Changing a nanobody one residue at a time against a DUF3263 protein

The starting design was a nanobody that sat across a loop and its flanking helices on a DUF3263 domain-containing protein from Actinomycetes. The target sequence may represent just one domain of that protein.

Target: MTDRQILDLEALFWRTPGAKEDAIRGLGLDPVRYYQRLSQLLESETALSYNPVVVNRLRRIAGLDAVPRNVHLLDRLGVVPERP

Starting nanobody: QVQLVESGGGSVQAGGSLRLSCAASGNTDSLNLMGWFRQGPGKEREGVASIITPIDLKYYTDSVKGRFTISQDNAKNTIYLQMNSLKPEDTAMYFCAGGTQVSSGKLRASEYDYWGRGTQVTVSS

Here is the predicted structure of the unmutated complex.
């Protein structure tokens, strides 16, 4: 089982979360270990080189990029530091 | 959009083998699910085999497990169905199908967006 298989699976369009879990298990992977490894891969330069589109997208969703995604939207929703 | 063209059908005696091919053309980057379906005389169309192409994950209906093998050649945008130990009950029109999204119903016809015209397979006693 390789890191590439995880990234290739993440690049697919899954209609439902159940379909994705079925595919993870169909590849012989444990879903808990799958997501633990995926989390590590999102910080990996090797994974970024393999598929920059998928890794950058998942970093934004997970909040791992240098600039928080939707900072403007979060401000409009009142997600700002508490005032004294 | 996407065109699917089957080939390799024909007549064989029971116990024989055939290999079907399905070549995809057009906007094939979106084809993440491909499969083979069949429809026998007086029967409903049924899923035979499918493959999630980017991860090479394969599924089969129970009646063909151990006899049929789905495979792919990504460089040619082509899938294959190797049919061994053919039986008269395998006689059907075989259709290639393609889908853009993956769901739990990988052998259900409603999950596929594109269809070929079919190729006839006839297995005689």
């Amino acid at each position: 089982m390789t890191d590439r298989q995880i990234l290739d699976l993440e690049a697919l369009f899954w209609r439902t979360p159940g379909a994705k879990e079925d595919a993870i298990r169909g590849l012989g992977l444990d879903p808990v270990r799958y997501y633990q490894r995926l989390s590590q891969l999102l910080e990996s330069e090797t994974a970024l080189s393999y598929n920059p589109v998928v890794v950058n997208r998942l970093r934004r969703i997970a909040g791992l990029d240098a600039v928080p995604r939707n900072v403007h939207l979060l401000d409009r929703l009142g997600v700002v530091p508490e005032r004294p | 959009q996407v065109q699917l063209v089957e080939s390799g059908g024909g007549s064989v005696q029971a116990g024989g083998s055939l290999r079907l091919s399905c070549a995809a053309s057009g906007n094939t980057d979106s084809l993440n699910l491909m499969g083979w379906f069949r429809q026998g005389p007086g029967k409903e169309r049924e899923g035979v085999a499918s493959i999630i192409t980017p991860i090479d994950l394969k599924y089969y209906t129970d009646s063909v497990k151990g006899r049929f093998t789905i495979s792919q050649d990504n460089a040619k945008n082509t899938i294959y169905l190797q049919m061994n130990s053919l039986k008269p009950e395998d006689t059907a029109m075989y259709f290639c199908a393609g889908g853009t999204q993956v769901s739990s119903g990988k052998l259900r016809a409603s999950e596929y967006d594109y269809w070929g015209r079919g190729t006839q397979v006839t297995v005689s006693s």

Residues are numbered sequentially along each chain, not by an antibody scheme. The nanobody's CDR2 lay against a largely hydrophobic patch that included target L9, L12, W14, A23 and L27, and CDR1 reached L12 through N32. CDR3 ran alongside the target loop, making backbone hydrogen bonds to F13 and R15, while binder Q101 and E111 engaged R15. All the structures and binding effects here were computed, and however plausible, they remain unmeasured predictions. Each mutant was compared with the baseline, the best design up to that point.

G99D, in CDR3, left predicted binding essentially unchanged. The glycine had no steady contact, and the aspartate formed a salt bridge with target R15, but binder Q101 lost its hydrogen bond to the same arginine. One polar interaction seems to have been traded for another, and the change was not kept.

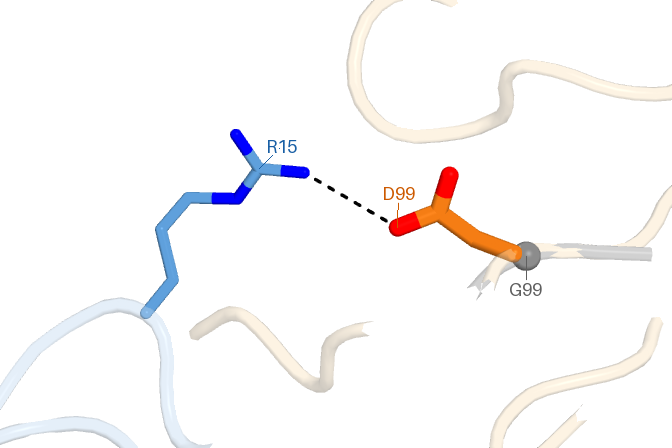
G99D beside target R15, with the old side chain in gray, the new one in orange and the target in blue, as in the other close-ups. Dashes in these pictures mark polar contacts in a single prediction; a bond that most other predictions lack is treated as absent in the text.

L57F, in CDR2, was a poorer predicted binder. The leucine had rested against A23, G26 and L27 on a target helix, whereas the mutant could not be placed reliably. A rigid aromatic ring may fit that surface less well than a branched aliphatic chain.

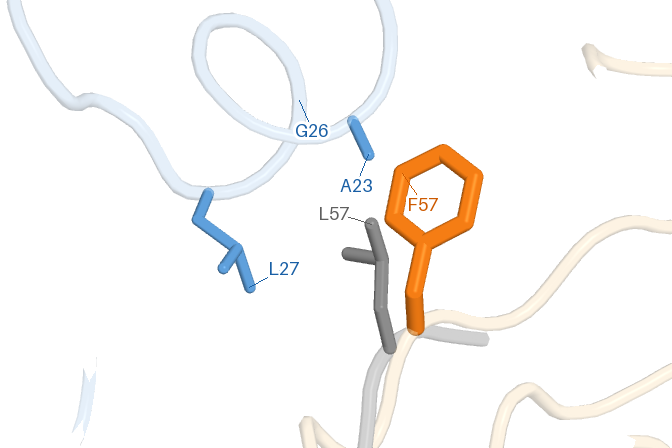
L57F with target A23, G26 and L27.

I52F, also in CDR2, came out behind in the prediction. The isoleucine had been in contact with target L12 and W14, and with phenylalanine the binding position became uncertain. The ring was possibly the wrong size or shape for that space.

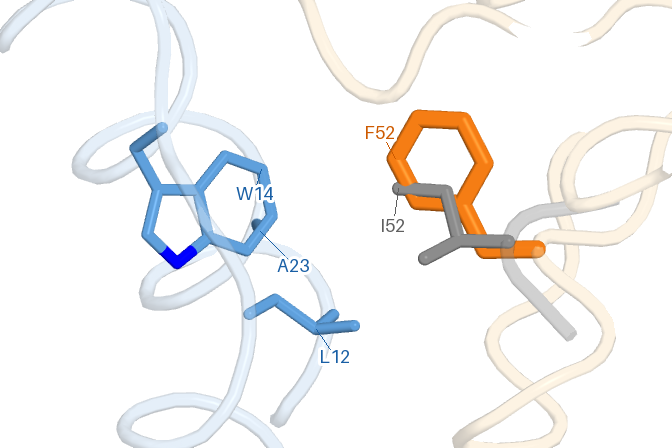
I52F with target L12, W14 and A23.

With I52L, predicted binding was reduced as well, and again no dependable pose emerged. Leucine has the same volume as isoleucine but branches farther from the backbone. Taken together, the two mutants suggest that the patch at target L12 and W14 selects for shape as well as hydrophobicity.

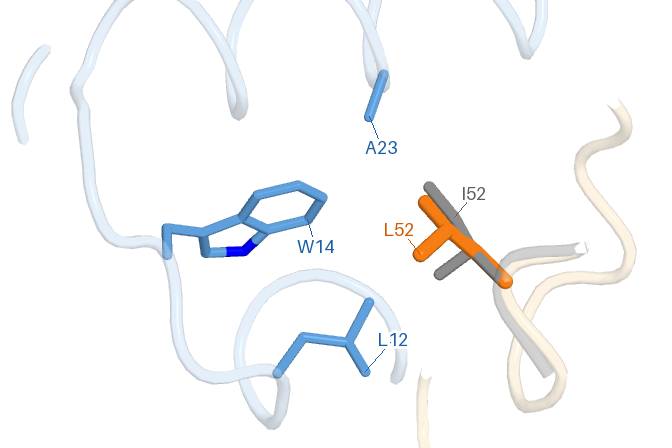
I52L with target L12, W14 and A23.

S103M, in CDR3, made no real difference to predicted binding. Methionine lay against target R15 as serine had, but the hydrogen bond from binder Q101 to R15 disappeared, along with the backbone bonds from binder V102 to F13 and R15. The contacts do not explain why those losses cost so little. Serine stayed.

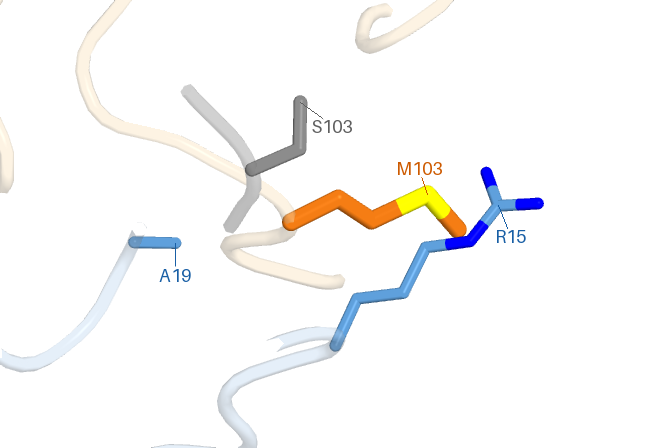
S103M with target R15 and A19.

I55N, in CDR2, was predicted to bind more weakly. The isoleucine had nestled among target D8, L9, L12 and L27, and the asparagine mutant had no well-defined placement. A polar amide is probably a poor substitute among leucines, where it would give up water with few partners to bond to.

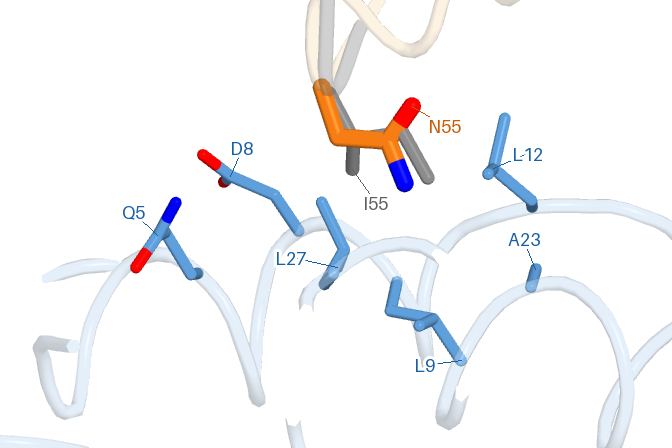
I55N, laid onto the earlier design's pose, with target Q5, D8, L9, L12, A23 and L27.

With P54F, the modelled interface deteriorated. This CDR2 proline had leaned on target L12, and the mutant's position on the target was unresolved. Proline restricts the backbone, so it may have been holding the loop in shape for its neighbours I52 and I55.

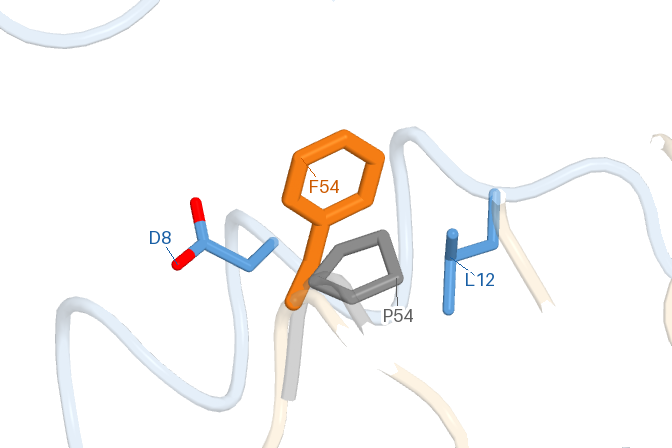
P54F with target D8 and L12.

A109P, in CDR3, came out about level in the prediction. Neither residue made steady contact with the target, which fits the neutral result, and the starting design remained the baseline.

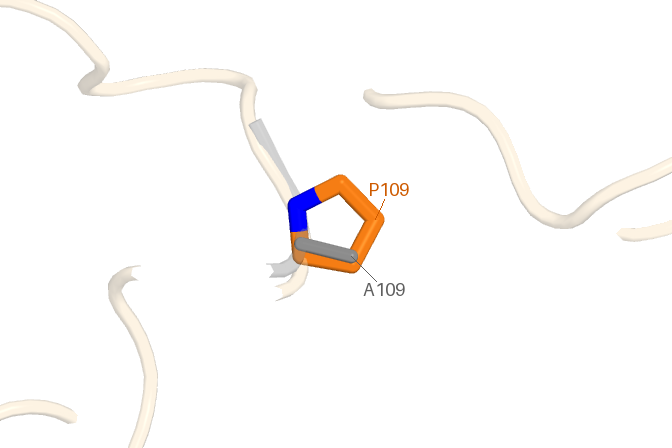
A109P, with no target residue close enough to be drawn.

V102M, in CDR3, was a better predicted binder and became the baseline. Like valine, methionine lay against target W14 and made backbone hydrogen bonds to F13 and R15. Its longer, flexible side chain might adapt better to the aromatic surface, but the unchanged contacts do not account for the gain.

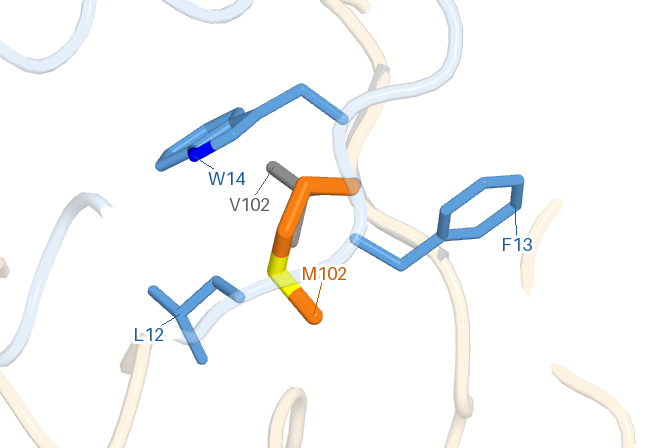
V102M with target L12, F13 and W14.

G99D, now made alongside M102, came out behind in the prediction. This time the aspartate found no steady partner, and binder S104 lost its hydrogen bond to target D22. In both backgrounds the change disturbed another CDR3 contact, and here there was no salt bridge to make up for it.

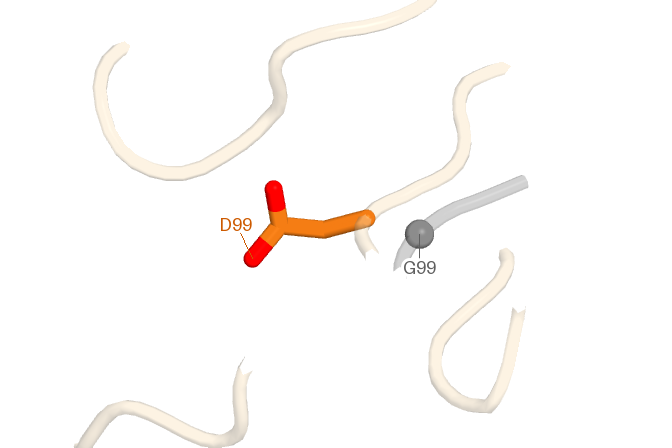
G99D in the M102 background, with no target residue close enough to be drawn.

N32W, in CDR1, was a far poorer predicted binder. The asparagine had sat against target L12, while the tryptophan mutant gave no trustworthy arrangement of the complex. With CDR2 gathered around the same leucine, there was probably too little room for an indole ring.

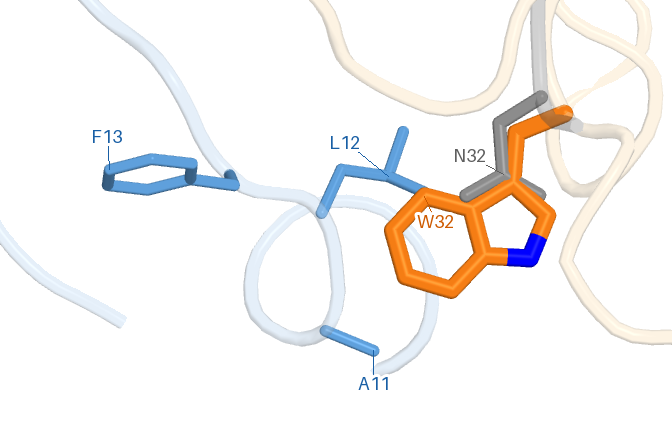
N32W with target A11, L12 and F13.

After K106G, in CDR3, predicted binding was about the same. The lysine had only grazed target A19 and D22, and glycine made no lasting contact. The positive charge apparently contributed little despite the nearby aspartate. The baseline kept its lysine.

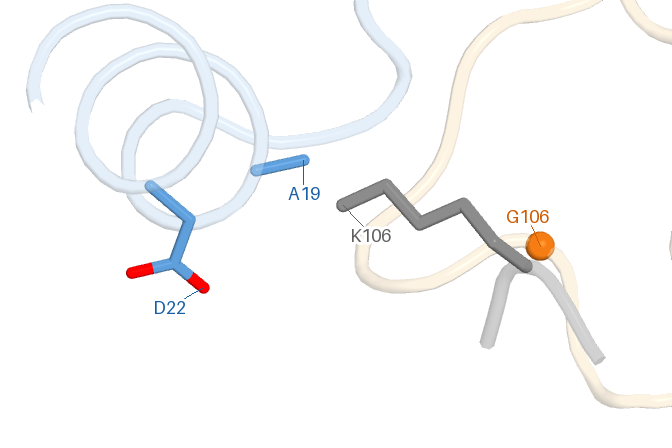
K106G with target A19 and D22.

S104E, in CDR3, improved the modelled interface and was carried forward with M102. Serine had hydrogen-bonded to target D22. Glutamate instead bonded to T16 and the backbone of A19, and lay against G18 and A19. These residues sit where the target loop enters a helix, and the exposed backbone NH groups at the start of a helix are good partners for a carboxylate, which may explain the gain.

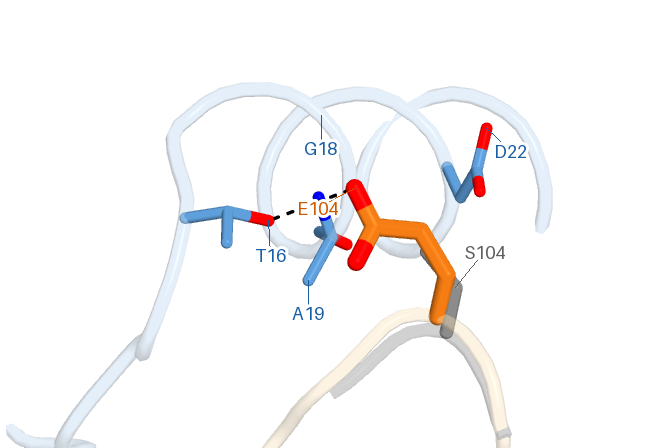
S104E with target T16, G18, A19 and D22.

N32G, in CDR1, was predicted to bind more tightly and joined the baseline. Glycine only brushed target L12, but binder I52 regained a contact with that leucine which had lapsed since the starting design. Removing the side chain may have let CDR2 settle closer, a reading consistent with the large predicted loss for tryptophan here.

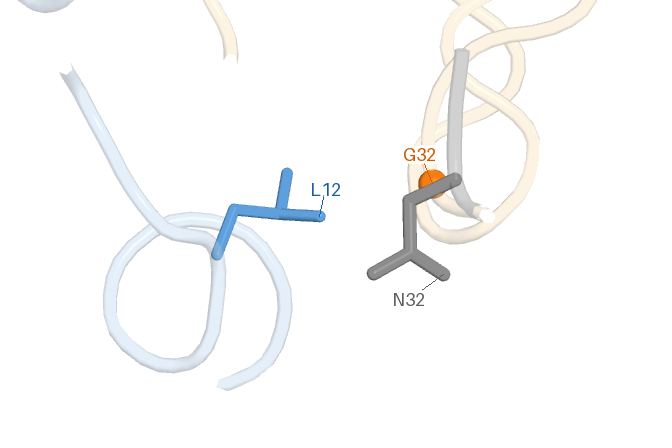
N32G with target L12.

M102V, a return to the original residue, left predicted binding about where it was. In this baseline methionine touched target L12, F13 and W14. Valine retained only W14 of these, but preserved the backbone bonds to F13 and R15. Methionine was kept, although its earlier advantage seems to have depended on the rest of the design.

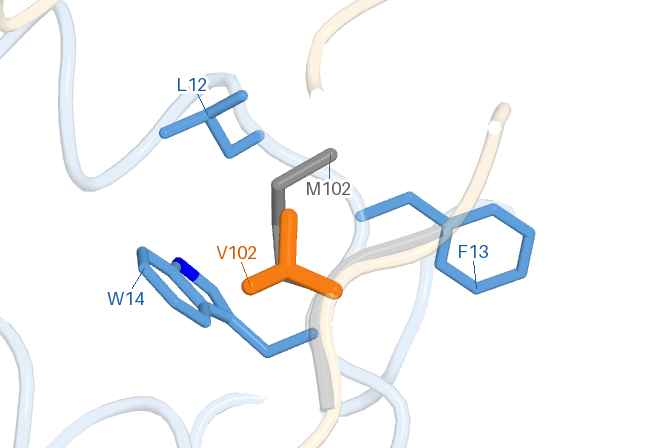
M102V with target L12, F13 and W14.

With T100P, in CDR3, predicted binding was sharply reduced. Threonine had made only glancing contact with target F13, and proline made no steady contact. Binder Q101 gained a contact with L12 and a hydrogen bond to the F13 backbone, but binder I52 lost L12 and W14, and I55 lost L27. Proline probably reshaped CDR3 and shifted the nanobody, pulling CDR2 partly off its hydrophobic patch.

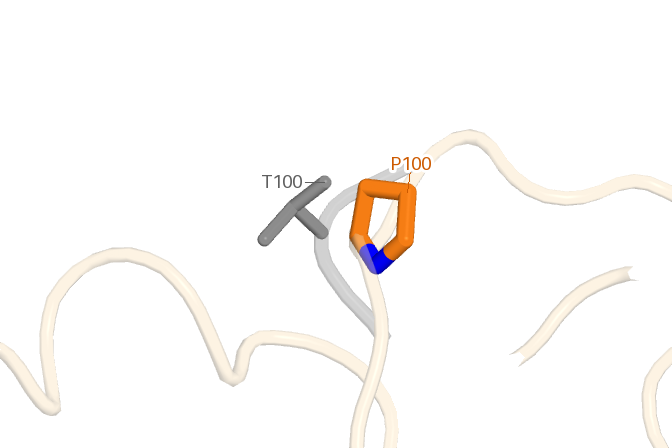
T100P, with the old binder laid onto the new pose and no target residue close enough to be drawn.

P54K, in CDR2, came out behind in the prediction. Lysine still touched target L12, so the contacts alone do not explain the drop. Since phenylalanine also fared worse here, the likeliest common cause is the loss of proline's compact, rigid ring.

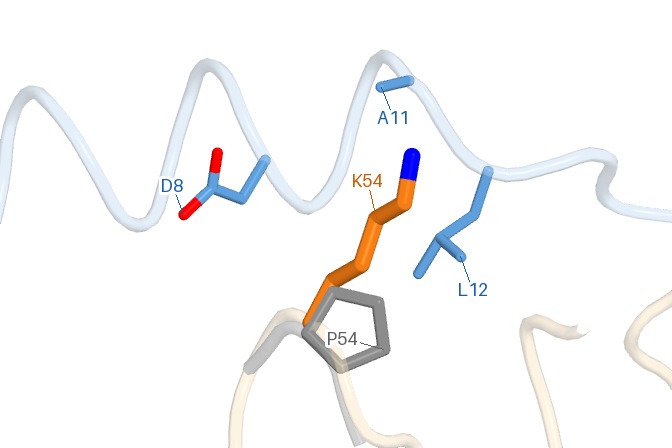
P54K with target D8, A11 and L12.

The best design was therefore N32G+V102M+S104E. It was a far better predicted binder than the starting nanobody, although confidence in its modelled interface was only moderate.

Final nanobody: QVQLVESGGGSVQAGGSLRLSCAASGNTDSLGLMGWFRQGPGKEREGVASIITPIDLKYYTDSVKGRFTISQDNAKNTIYLQMNSLKPEDTAMYFCAGGTQMSEGKLRASEYDYWGRGTQVTVSS

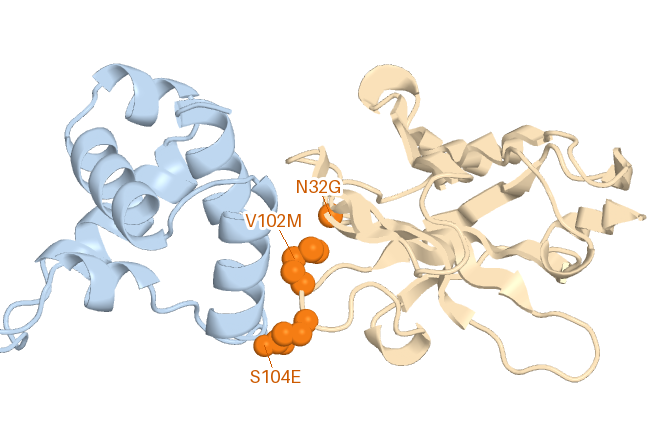
The final complex, with the target in pale blue, the binder in pale orange and the side chains that differ from the start as orange spheres.

Against this target, the predictions favor a CDR2 with compact hydrophobic side chains: I52 against target L12 and W14, P54 against L12, I55 among D8, L9 and L27, and L57 along A23, G26 and L27. Aromatic replacements at 52, 54 and 57, leucine at 52, lysine at 54 and asparagine at 55 all lowered predicted binding. In CDR1, position 32 did best with no side chain to crowd target L12.

In CDR3, the predictions favor methionine or valine at 102, with its side chain on target W14 and its backbone paired with F13 and R15. They also favor glutamate at 104, reaching T16 and the start of the adjoining helix. Binder Q101 and E111 held target R15 in the final model, though neither was varied, and positions 103, 106 and 109 tolerated the changes tried. Aspartate at 99 brought no predicted benefit, and the changes most clearly to avoid are tryptophan at 32 and proline at 100.